# Shaping an antibody Fv against a Clostridium MarR regulator

A glutamate sits at the start of a helix in our target, a MarR-family transcriptional regulator from Clostridium. On one side of it lie short strands, and on the other the helix continues with a mix of lysines and hydrophobic side chains. Our binder, an antibody Fv, is modelled across this surface.

Target sequence: MNEGELLKSFMKFKGIHRRMCLNEFRKLEISKGQPKILNYLAENNGSIQKDIAQNCNIEPATVTSILATMERVGFVERRPNADDRRILNVYLTEKGKITQLKLQKAMYNIEKKCFKNFSEEEKKLIKSFFERMYNNLNEGDEATNGKTT

Starting design: VH: QVQLQQSGPRLVRPSQTLSLTCAISGDSVSNRWVSWSWIRQSPSRGLEWLGRTYWKDSWKNDYAVSVKSRITVNPDTSRNQFTLQLNSVTPEDTALYYCARRHLSVPPDGGSYFDYWGQGTLVTVSS VL: QSALTQPASVSGSPGQSITISCTGTSSDDVIIDLVNWYQQHPDKAPKVLLYEVSKRPSGVSSRFSGSKSGNTASLTISGLQAEDQADYHCSSLDSDLKVVFGGGTKLTVL

Predicted starting complex, target first:
Amino acid sequence: MNEGELLKSFMKFKGIHRRMCLNEFRKLEISKGQPKILNYLAENNGSIQKDIAQNCNIEPATVTSILATMERVGFVERRPNADDRRILNVYLTEKGKITQLKLQKAMYNIEKKCFKNFSEEEKKLIKSFFERMYNNLNEGDEATNGKTT
Amino acid sequence: QVQLQQSGPRLVRPSQTLSLTCAISGDSVSNRWVSWSWIRQSPSRGLEWLGRTYWKDSWKNDYAVSVKSRITVNPDTSRNQFTLQLNSVTPEDTALYYCARRHLSVPPDGGSYFDYWGQGTLVTVSS
Amino acid sequence: QSALTQPASVSGSPGQSITISCTGTSSDDVIIDLVNWYQQHPDKAPKVLLYEVSKRPSGVSSRFSGSKSGNTASLTISGLQAEDQADYHCSSLDSDLKVVFGGGTKLTVL
Repeated sequence: MNEGELLKSFMKFKGIHRRMCLNEFRKLEISKGQPKILNYLAENNGSIQKDIAQNCNIEPATVTSILATMERVGFVERRPNADDRRILNVYLTEKGKITQLKLQKAMYNIEKKCFKNFSEEEKKLIKSFFERMYNNLNEGDEATNGKTT
Repeated sequence: QVQLQQSGPRLVRPSQTLSLTCAISGDSVSNRWVSWSWIRQSPSRGLEWLGRTYWKDSWKNDYAVSVKSRITVNPDTSRNQFTLQLNSVTPEDTALYYCARRHLSVPPDGGSYFDYWGQGTLVTVSS
Repeated sequence: QSALTQPASVSGSPGQSITISCTGTSSDDVIIDLVNWYQQHPDKAPKVLLYEVSKRPSGVSSRFSGSKSGNTASLTISGLQAEDQADYHCSSLDSDLKVVFGGGTKLTVL
């Protein structure tokens, strides 16, 4: 294996995968940051903005801007919290729910294409390789989160 | 407890306008979280959604393609009701007509389904 | 006719399980993930049994369950009882937010 050959292969795969995802987002009229929030709300409908920011790993001010755009285009609605009217719960609209389902199907189809002709054993192996690479790169970062590895 | 009470004539002649009213108690026709639909049922076509009205900063309507040229669904906030008008009826419009409520967005403990229905009005179109 | 196809009738004996299918005939326009199921007894309005394929509103028996595979949603009634004899309707939304109903299935309990 030539030096850097694995990195070149990974970057080539990453590039085409990203372009395919971005093309599907364009078809669905979804902009940057919205996919994560749509997917999160599909499982956590009615969440507050703070929880969305934390669980989607997005800066709070950025979440505020993304939600304002999503509300304007009709993907979400914000409703006053029953216990504290200053807090807004964020709900998917019918349009937002349908868009999220189309996004989910599009991402699933990309994944199926990506693993065409892979055996279940090969899928298990590649999953374990990604996990090992993640752990190798994350060793130093876990110390910064108060956890030593 | 939401209740939907229907009224209107049961016999309509061909080419005339079918008009039905759905009175709402326990909710408001201008409730911004729900929509108000008309649905009909016949032995040959089963249940058929006709259209809806709802409030989102203005009154909105959506109509089934099959009836779009002939249908109007109107809210009446002063009487807390909504109406169906179906123009130029034929015997094929003979059906049991229902009004029903459905949520516009998915609530925390429920879904976007028809949760309250009127009692039904059998309308016959014949000469 | 309808973009959602159901069998016209099904039957079963008390205690058995039965399944009613709901298949999209125009797969790009009808969203199977949003299928709702309604039960309708004679001379009564429909009543929701399931929403979003498999979710059960409060007060609906766990004998009613739902699943999907491909472009088909299924309602399963386990432990069949005489009072389950009714018409069953599936519905969903198309991409324009218009409601589509299946043709309905008459369940006979033998």

All structures here are computed, and every verdict on binding is a prediction drawn from a modelled interface, with nothing measured. Numbering runs sequentially along each chain and follows no antibody scheme. Binder residues carry VH or VL, and residues without a prefix belong to the target. Each round is compared with the parent sequence, the best design up to that point.

## Round 1: VH S112F

Problem: VH S112, in CDR-H3, hydrogen-bonds to E94. If it becomes phenylalanine, which way does binding move?

Solution: Upward, the prediction says, and the substitution joins the parent sequence. The ring gives up the hydrogen bond but lies against T93, E94 and K97. Even charged residues have nonpolar stems, and covering them probably repays the loss.

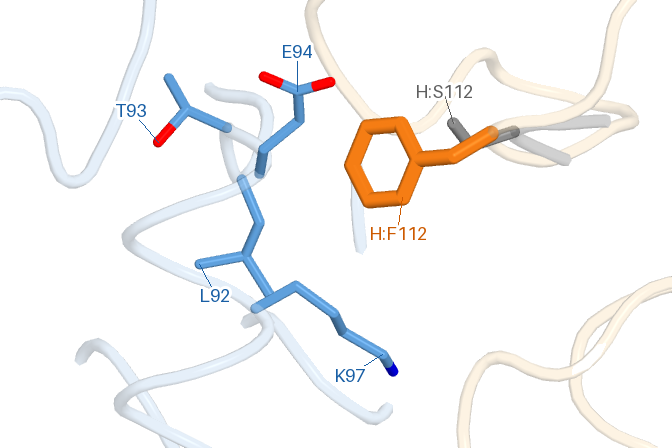
VH S112F is shown with the old side chain in gray, the new one in orange, and target L92, T93, E94 and K97 in blue. The close-ups each come from a single predicted structure, whose polar contacts are dashed; a bond that most other predictions lack is treated as absent in the text.

## Round 2: VH R102Q

Problem: VH R102, in CDR-H3, forms a salt bridge with E94. Should we worry about putting glutamine there?

Solution: Yes, binding is predicted to worsen, so arginine stays. Glutamine hardly reaches E94. It is polar but neutral, which suggests that the positive charge matters here.

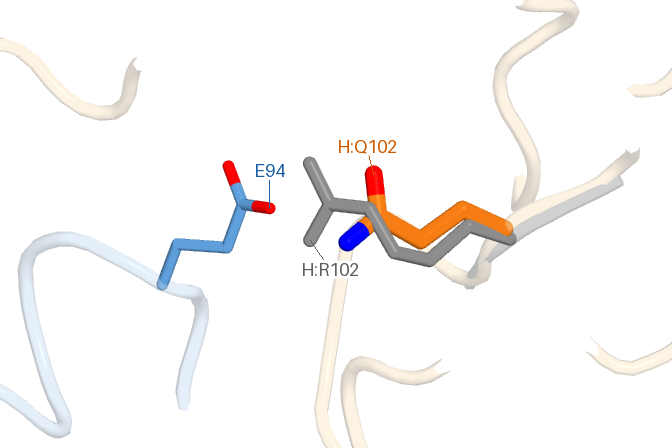
VH R102Q is shown beside target E94.

## Round 3: VL D33L

Problem: VL D33, in CDR-L1, rests against L101. Would leucine be a step backward?

Solution: No, the prediction is more like standing still, and the parent sequence is unchanged. Leucine also meets L101. VL V30 replaces VL I31 against I98, and VL L97 leaves E94, so the contacts seem to shuffle without net benefit.

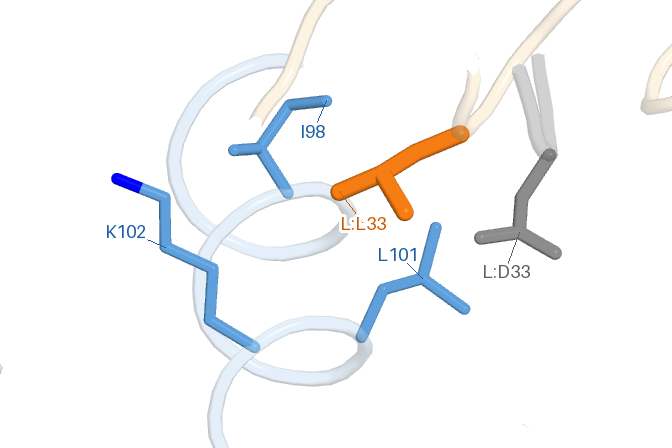
VL D33L appears with target I98, L101 and K102.

## Round 4: VH F112Y/VL I31L

Problem: VH F112 covers T93, E94 and K97, while VL I31 in CDR-L1 touches I98. Suppose they become tyrosine and leucine. Where does binding go?

Solution: Probably nowhere; it is predicted to stay flat, and neither substitution is kept. Tyrosine preserves the ring's packing and adds hydrogen bonds to the backbone of L92 and T93. The leucine finds no lasting contact, VL V30 settles against the helix, and VH V106 loses its packing on N45 and a backbone hydrogen bond with L92. Gains and losses may cancel.

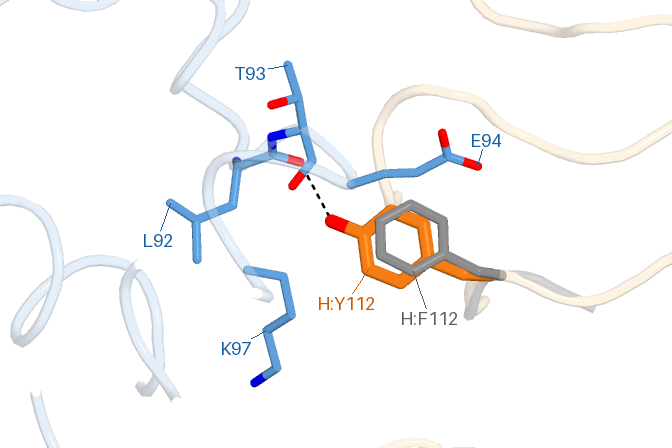
VH F112Y is drawn with target L92, T93, E94 and K97.

## Round 5: VL D33W

Problem: Return to VL D33, beside L101. Might something as bulky as tryptophan wreck binding?

Solution: No, it seems to leave predicted binding alone, and aspartate stays. Tryptophan reaches L101 and Q104, and VL V30 gains packing, but VL I31 and VL L34 come away from I98. As with leucine, extra hydrophobic surface here appears only to redistribute contacts.

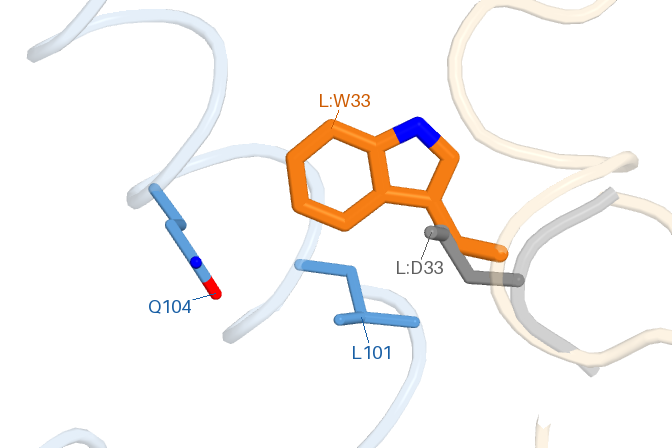
VL D33W is shown near target L101 and Q104.

## Round 6: VH R52Y

Problem: VH R52, in CDR-H2, makes a salt bridge to E94. Would tyrosine set the binder back?

Solution: Yes, modelled binding worsens, and we keep arginine. Tyrosine has no stable contact with the target, and VL L97 shifts from E94 to I98. Removing a positive charge near the glutamate is a plausible cause, though the ring may also fit poorly.

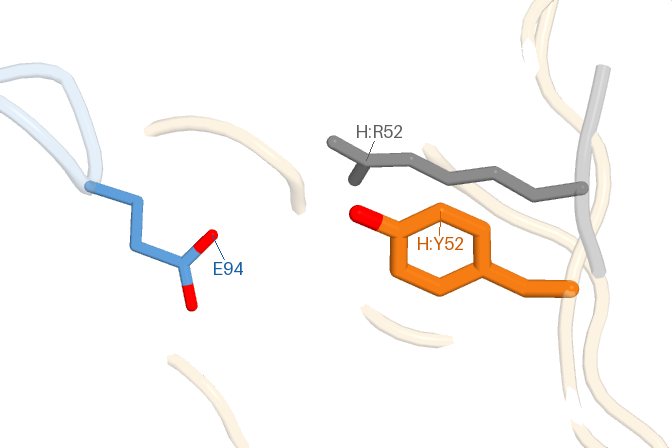
VH R52Y appears with target E94.

## Round 7: VH F112K

Problem: The ring of VH F112 lies across T93, E94 and K97. If the parent sequence acquires lysine here, which direction does binding take?

Solution: Steeply downward, by prediction, so phenylalanine stays. The complex cannot be modelled with confidence, leaving no contacts to interpret. We can only suspect that losing the ring and placing a charge near K97 outweigh any attraction to E94.

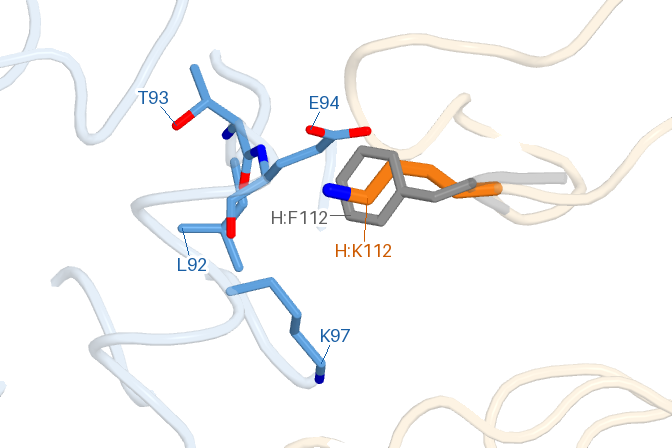
VH F112K is shown with target L92, T93, E94 and K97.

## Round 8: VH V106Y

Problem: VH V106, in CDR-H3, touches N45, and its backbone hydrogen-bonds to N45 and L92. Is a change to tyrosine cause for concern?

Solution: No, it is expected to enhance binding, and it enters the parent sequence. Tyrosine spreads over N45, Y91, L92 and K97, with its backbone bonded to R79 and L92. Neighboring VH S105 gains contacts with R79 and T93. This broader fit apparently outweighs losing the VH P108 contact with Y91 and the salt bridge from VL E52 to K97.

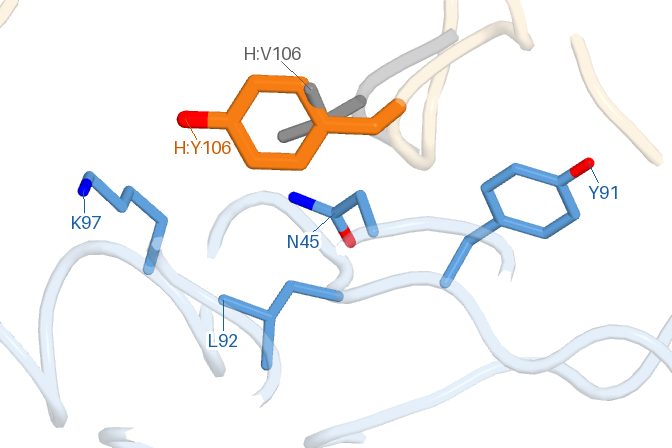
VH V106Y is drawn among target N45, Y91, L92 and K97.

## Round 9: VH L104S/VH Y106G

Problem: In CDR-H3, VH L104 bonds backbone to backbone with E94, and VH Y106 covers N45, Y91, L92 and K97. Would serine and glycine, respectively, be a step backward?

Solution: Yes, predicted binding weakens, and both are set aside. Serine keeps the backbone bond, but glycine only grazes the target, and VH S105 loses its hydrogen bonds to R79. The missing ring is the likelier cause, although the paired change cannot prove it.

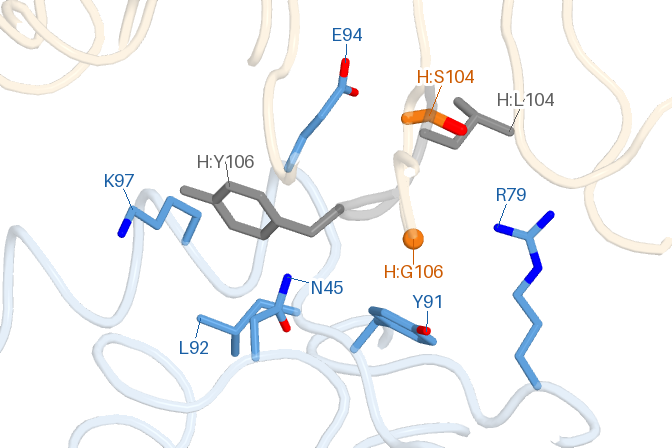
VH L104S/VH Y106G appears with target N45, R79, Y91, L92, E94 and K97.

## Round 10: VH R102K/VL D94T

Problem: VH R102 pairs with E94, while VL D94 in CDR-L3 just brushes I98. With lysine and threonine in their places, which way does binding move?

Solution: Most likely upward, according to the model, and both are carried forward. Lysine retains the salt bridge, threonine remains at the fringe of I98, and VL S95 gains a hydrogen bond to target K102. Lysine may fit better, or removing the aspartate may let CDR-L3 settle differently. Neither substitution can take the credit alone.

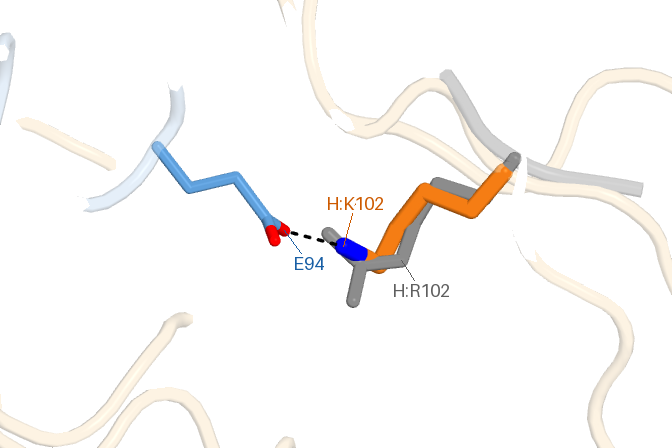
VH R102K is shown beside target E94.

## Round 11: VL L93I

Problem: VL L93, in CDR-L3, sits against E94 and I98. Should we fear for binding if it becomes isoleucine?

Solution: No, computed binding is about the same, and leucine stays. The isomer touches the same residues. The salt bridge from VH R52 to E94 drops out, and the contacts do not explain why that costs so little.

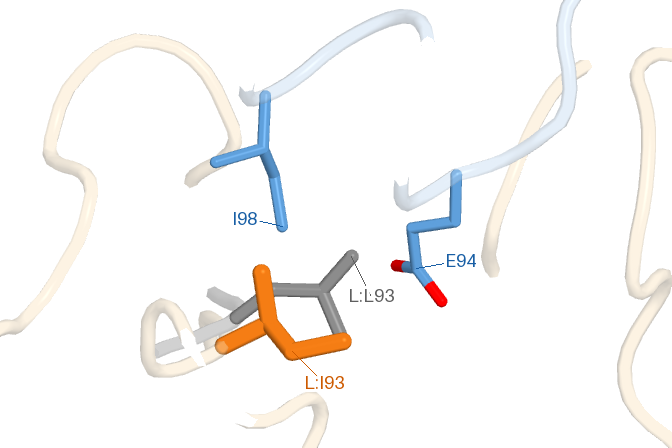
VL L93I is drawn with target E94 and I98.

## Round 12: VH L104H

Problem: VH L104 holds E94 through a hydrogen bond between their backbones. Would histidine lose ground?

Solution: No, it is predicted to stand still, and the parent sequence keeps leucine. Histidine preserves that bond and leans on E94, while the VH R52 salt bridge again disappears. A position that works through its backbone can plausibly accept varied side chains.

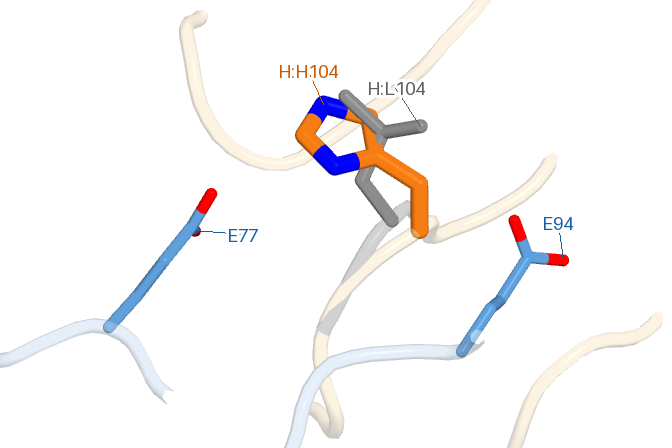
VH L104H appears near target E77 and E94.

## Round 13: VH Y106G/VH G111I

Problem: VH Y106 lies over N45, Y91, L92 and K97, whereas VH G111, also in CDR-H3, has no regular partner on the target. Imagine glycine at the first position and isoleucine at the second. Where does binding head?

Solution: Downward, in the prediction, and neither is kept. Glycine scarcely meets the surface that tyrosine covers, and isoleucine makes no lasting contact. Both designs with VH Y106G fare worse despite regaining the salt bridge from VL E52 to K97. That points to the ring, though neither round isolates it.

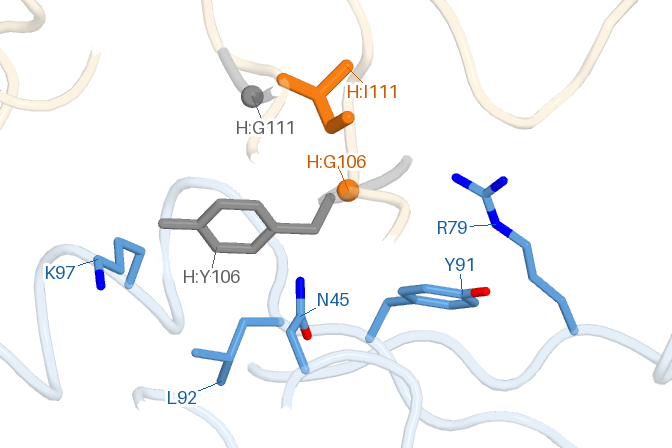
VH Y106G/VH G111I is shown with target N45, R79, Y91, L92 and K97.

## Round 14: VH F112N/VL L97Q

Problem: VH F112 contacts T93, E94 and K97, and VL L97 in CDR-L3 contacts E94 and K95. Should swapping them for asparagine and glutamine worry us?

Solution: Yes, binding is expected to suffer, so the parent sequence stands. Both amides hydrogen-bond to E94, but asparagine lacks the ring's packing against T93 and K97. Polar groups must shed water to form such bonds, so the gain probably falls short of the nonpolar contact lost. How the cost divides between the substitutions is unknown.

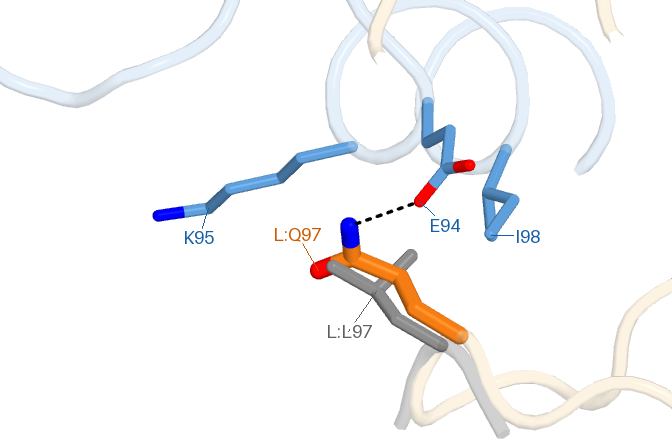
VL L97Q is drawn with target E94, K95 and I98.

## Round 15: VH S105F

Problem: VH S105, in CDR-H3, hydrogen-bonds to E77 and R79 and touches T93. Would phenylalanine be a step backward?

Solution: Yes, predicted binding falls, and serine stays. The ring meets E77, R79, Y91 and T93, but the serine's hydrogen bonds vanish, as do the backbone bonds from VH L104 to E94 and from VH Y106 to R79. Bulk here seems to push the loop out of position.

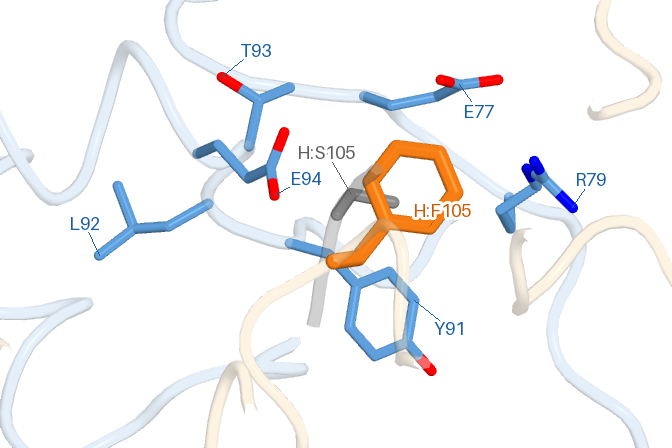
VH S105F appears among target E77, R79, Y91, L92, T93 and E94.

## Round 16: VL I31Y/VL L34D

Problem: In CDR-L1, VL I31 touches I98, and VL L34 nestles against K97, I98 and L101. If they become tyrosine and aspartate, which way does binding go?

Solution: Most likely downward, the model says, and both are dropped. Tyrosine reaches I98, L101 and target K102, and the loop gains polar contacts with K105. Aspartate, however, makes little contact, and VL S95 loses its hydrogen bond. Replacing leucine with a charge beside a hydrophobic patch is the likely fault, though the tyrosine may contribute.

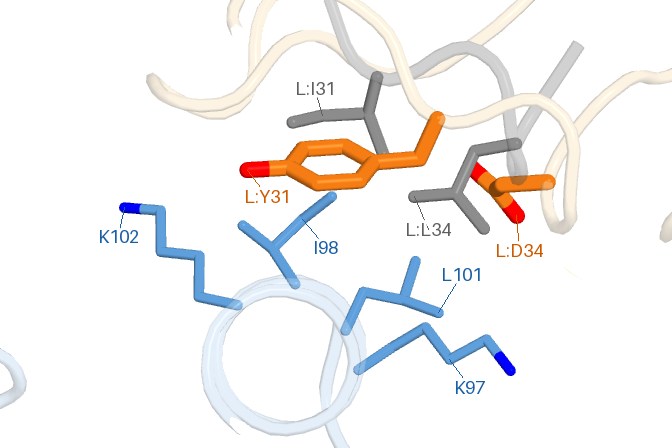
VL I31Y/VL L34D is shown with target K97, I98, L101 and K102.

## Round 17: VL S95N

Problem: VL S95, in CDR-L3, hydrogen-bonds to target K102. Need we worry that asparagine spoils binding?

Solution: No, predicted binding appears undisturbed, and serine remains. Asparagine bonds to the same lysine, suggesting that either small polar side chain serves.

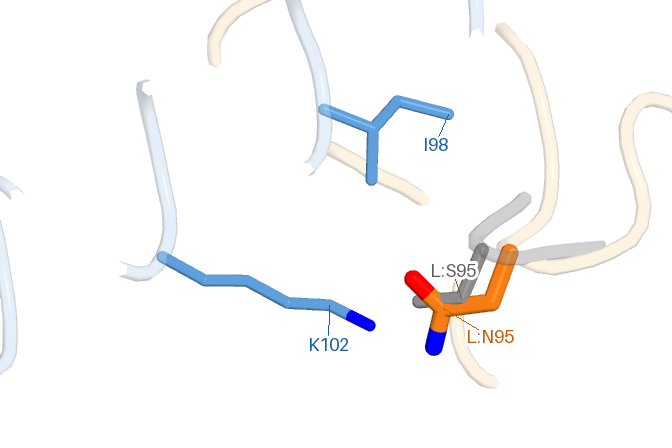
VL S95N is drawn near target I98 and K102.

## The resulting design and what the target wants

The best design of the series carries VH R102K/VH V106Y/VH S112F/VL D94T. It is predicted to bind far better than the start, and its interface is modelled with confidence.

Final sequence: VH: QVQLQQSGPRLVRPSQTLSLTCAISGDSVSNRWVSWSWIRQSPSRGLEWLGRTYWKDSWKNDYAVSVKSRITVNPDTSRNQFTLQLNSVTPEDTALYYCARKHLSYPPDGGFYFDYWGQGTLVTVSS VL: QSALTQPASVSGSPGQSITISCTGTSSDDVIIDLVNWYQQHPDKAPKVLLYEVSKRPSGVSSRFSGSKSGNTASLTISGLQAEDQADYHCSSLTSDLKVVFGGGTKLTVL

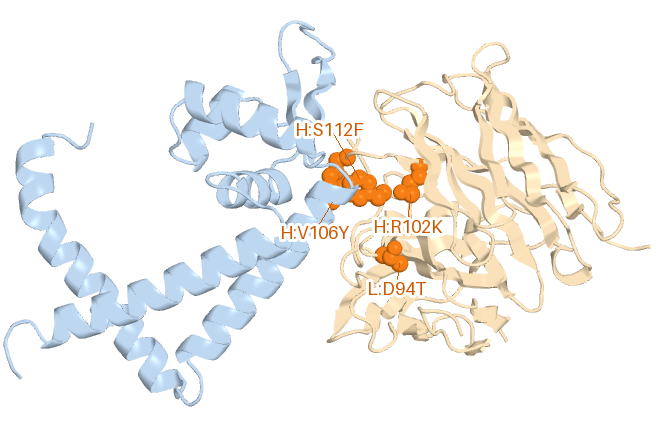
The whole final complex shows the target in pale blue and the binder in pale orange, with side chains that differ from the start as orange spheres.

The predictions favor positive charge around E94, supplied by arginine at VH 52 and a basic residue at VH 102, where lysine together with VL T94 does best. They also favor aromatic rings at particular places in CDR-H3: phenylalanine, or perhaps tyrosine, at VH 112 over T93, E94 and K97, and tyrosine at VH 106 over N45, Y91, L92 and K97. Nearby, a small serine at VH 105 suits E77 and R79, while VH 104 contributes mainly its backbone.

Along the helix, the predictions lean toward keeping VL L34 and VL L97 hydrophobic, although that evidence comes from paired substitutions. They are largely indifferent to the changes tried at VL 33, VL 93 and VL 95. They disfavor neutral replacements for the basic partners of E94, lysine at VH 112, a bulky ring at VH 105, and designs that give up the ring at VH 106 or VH 112.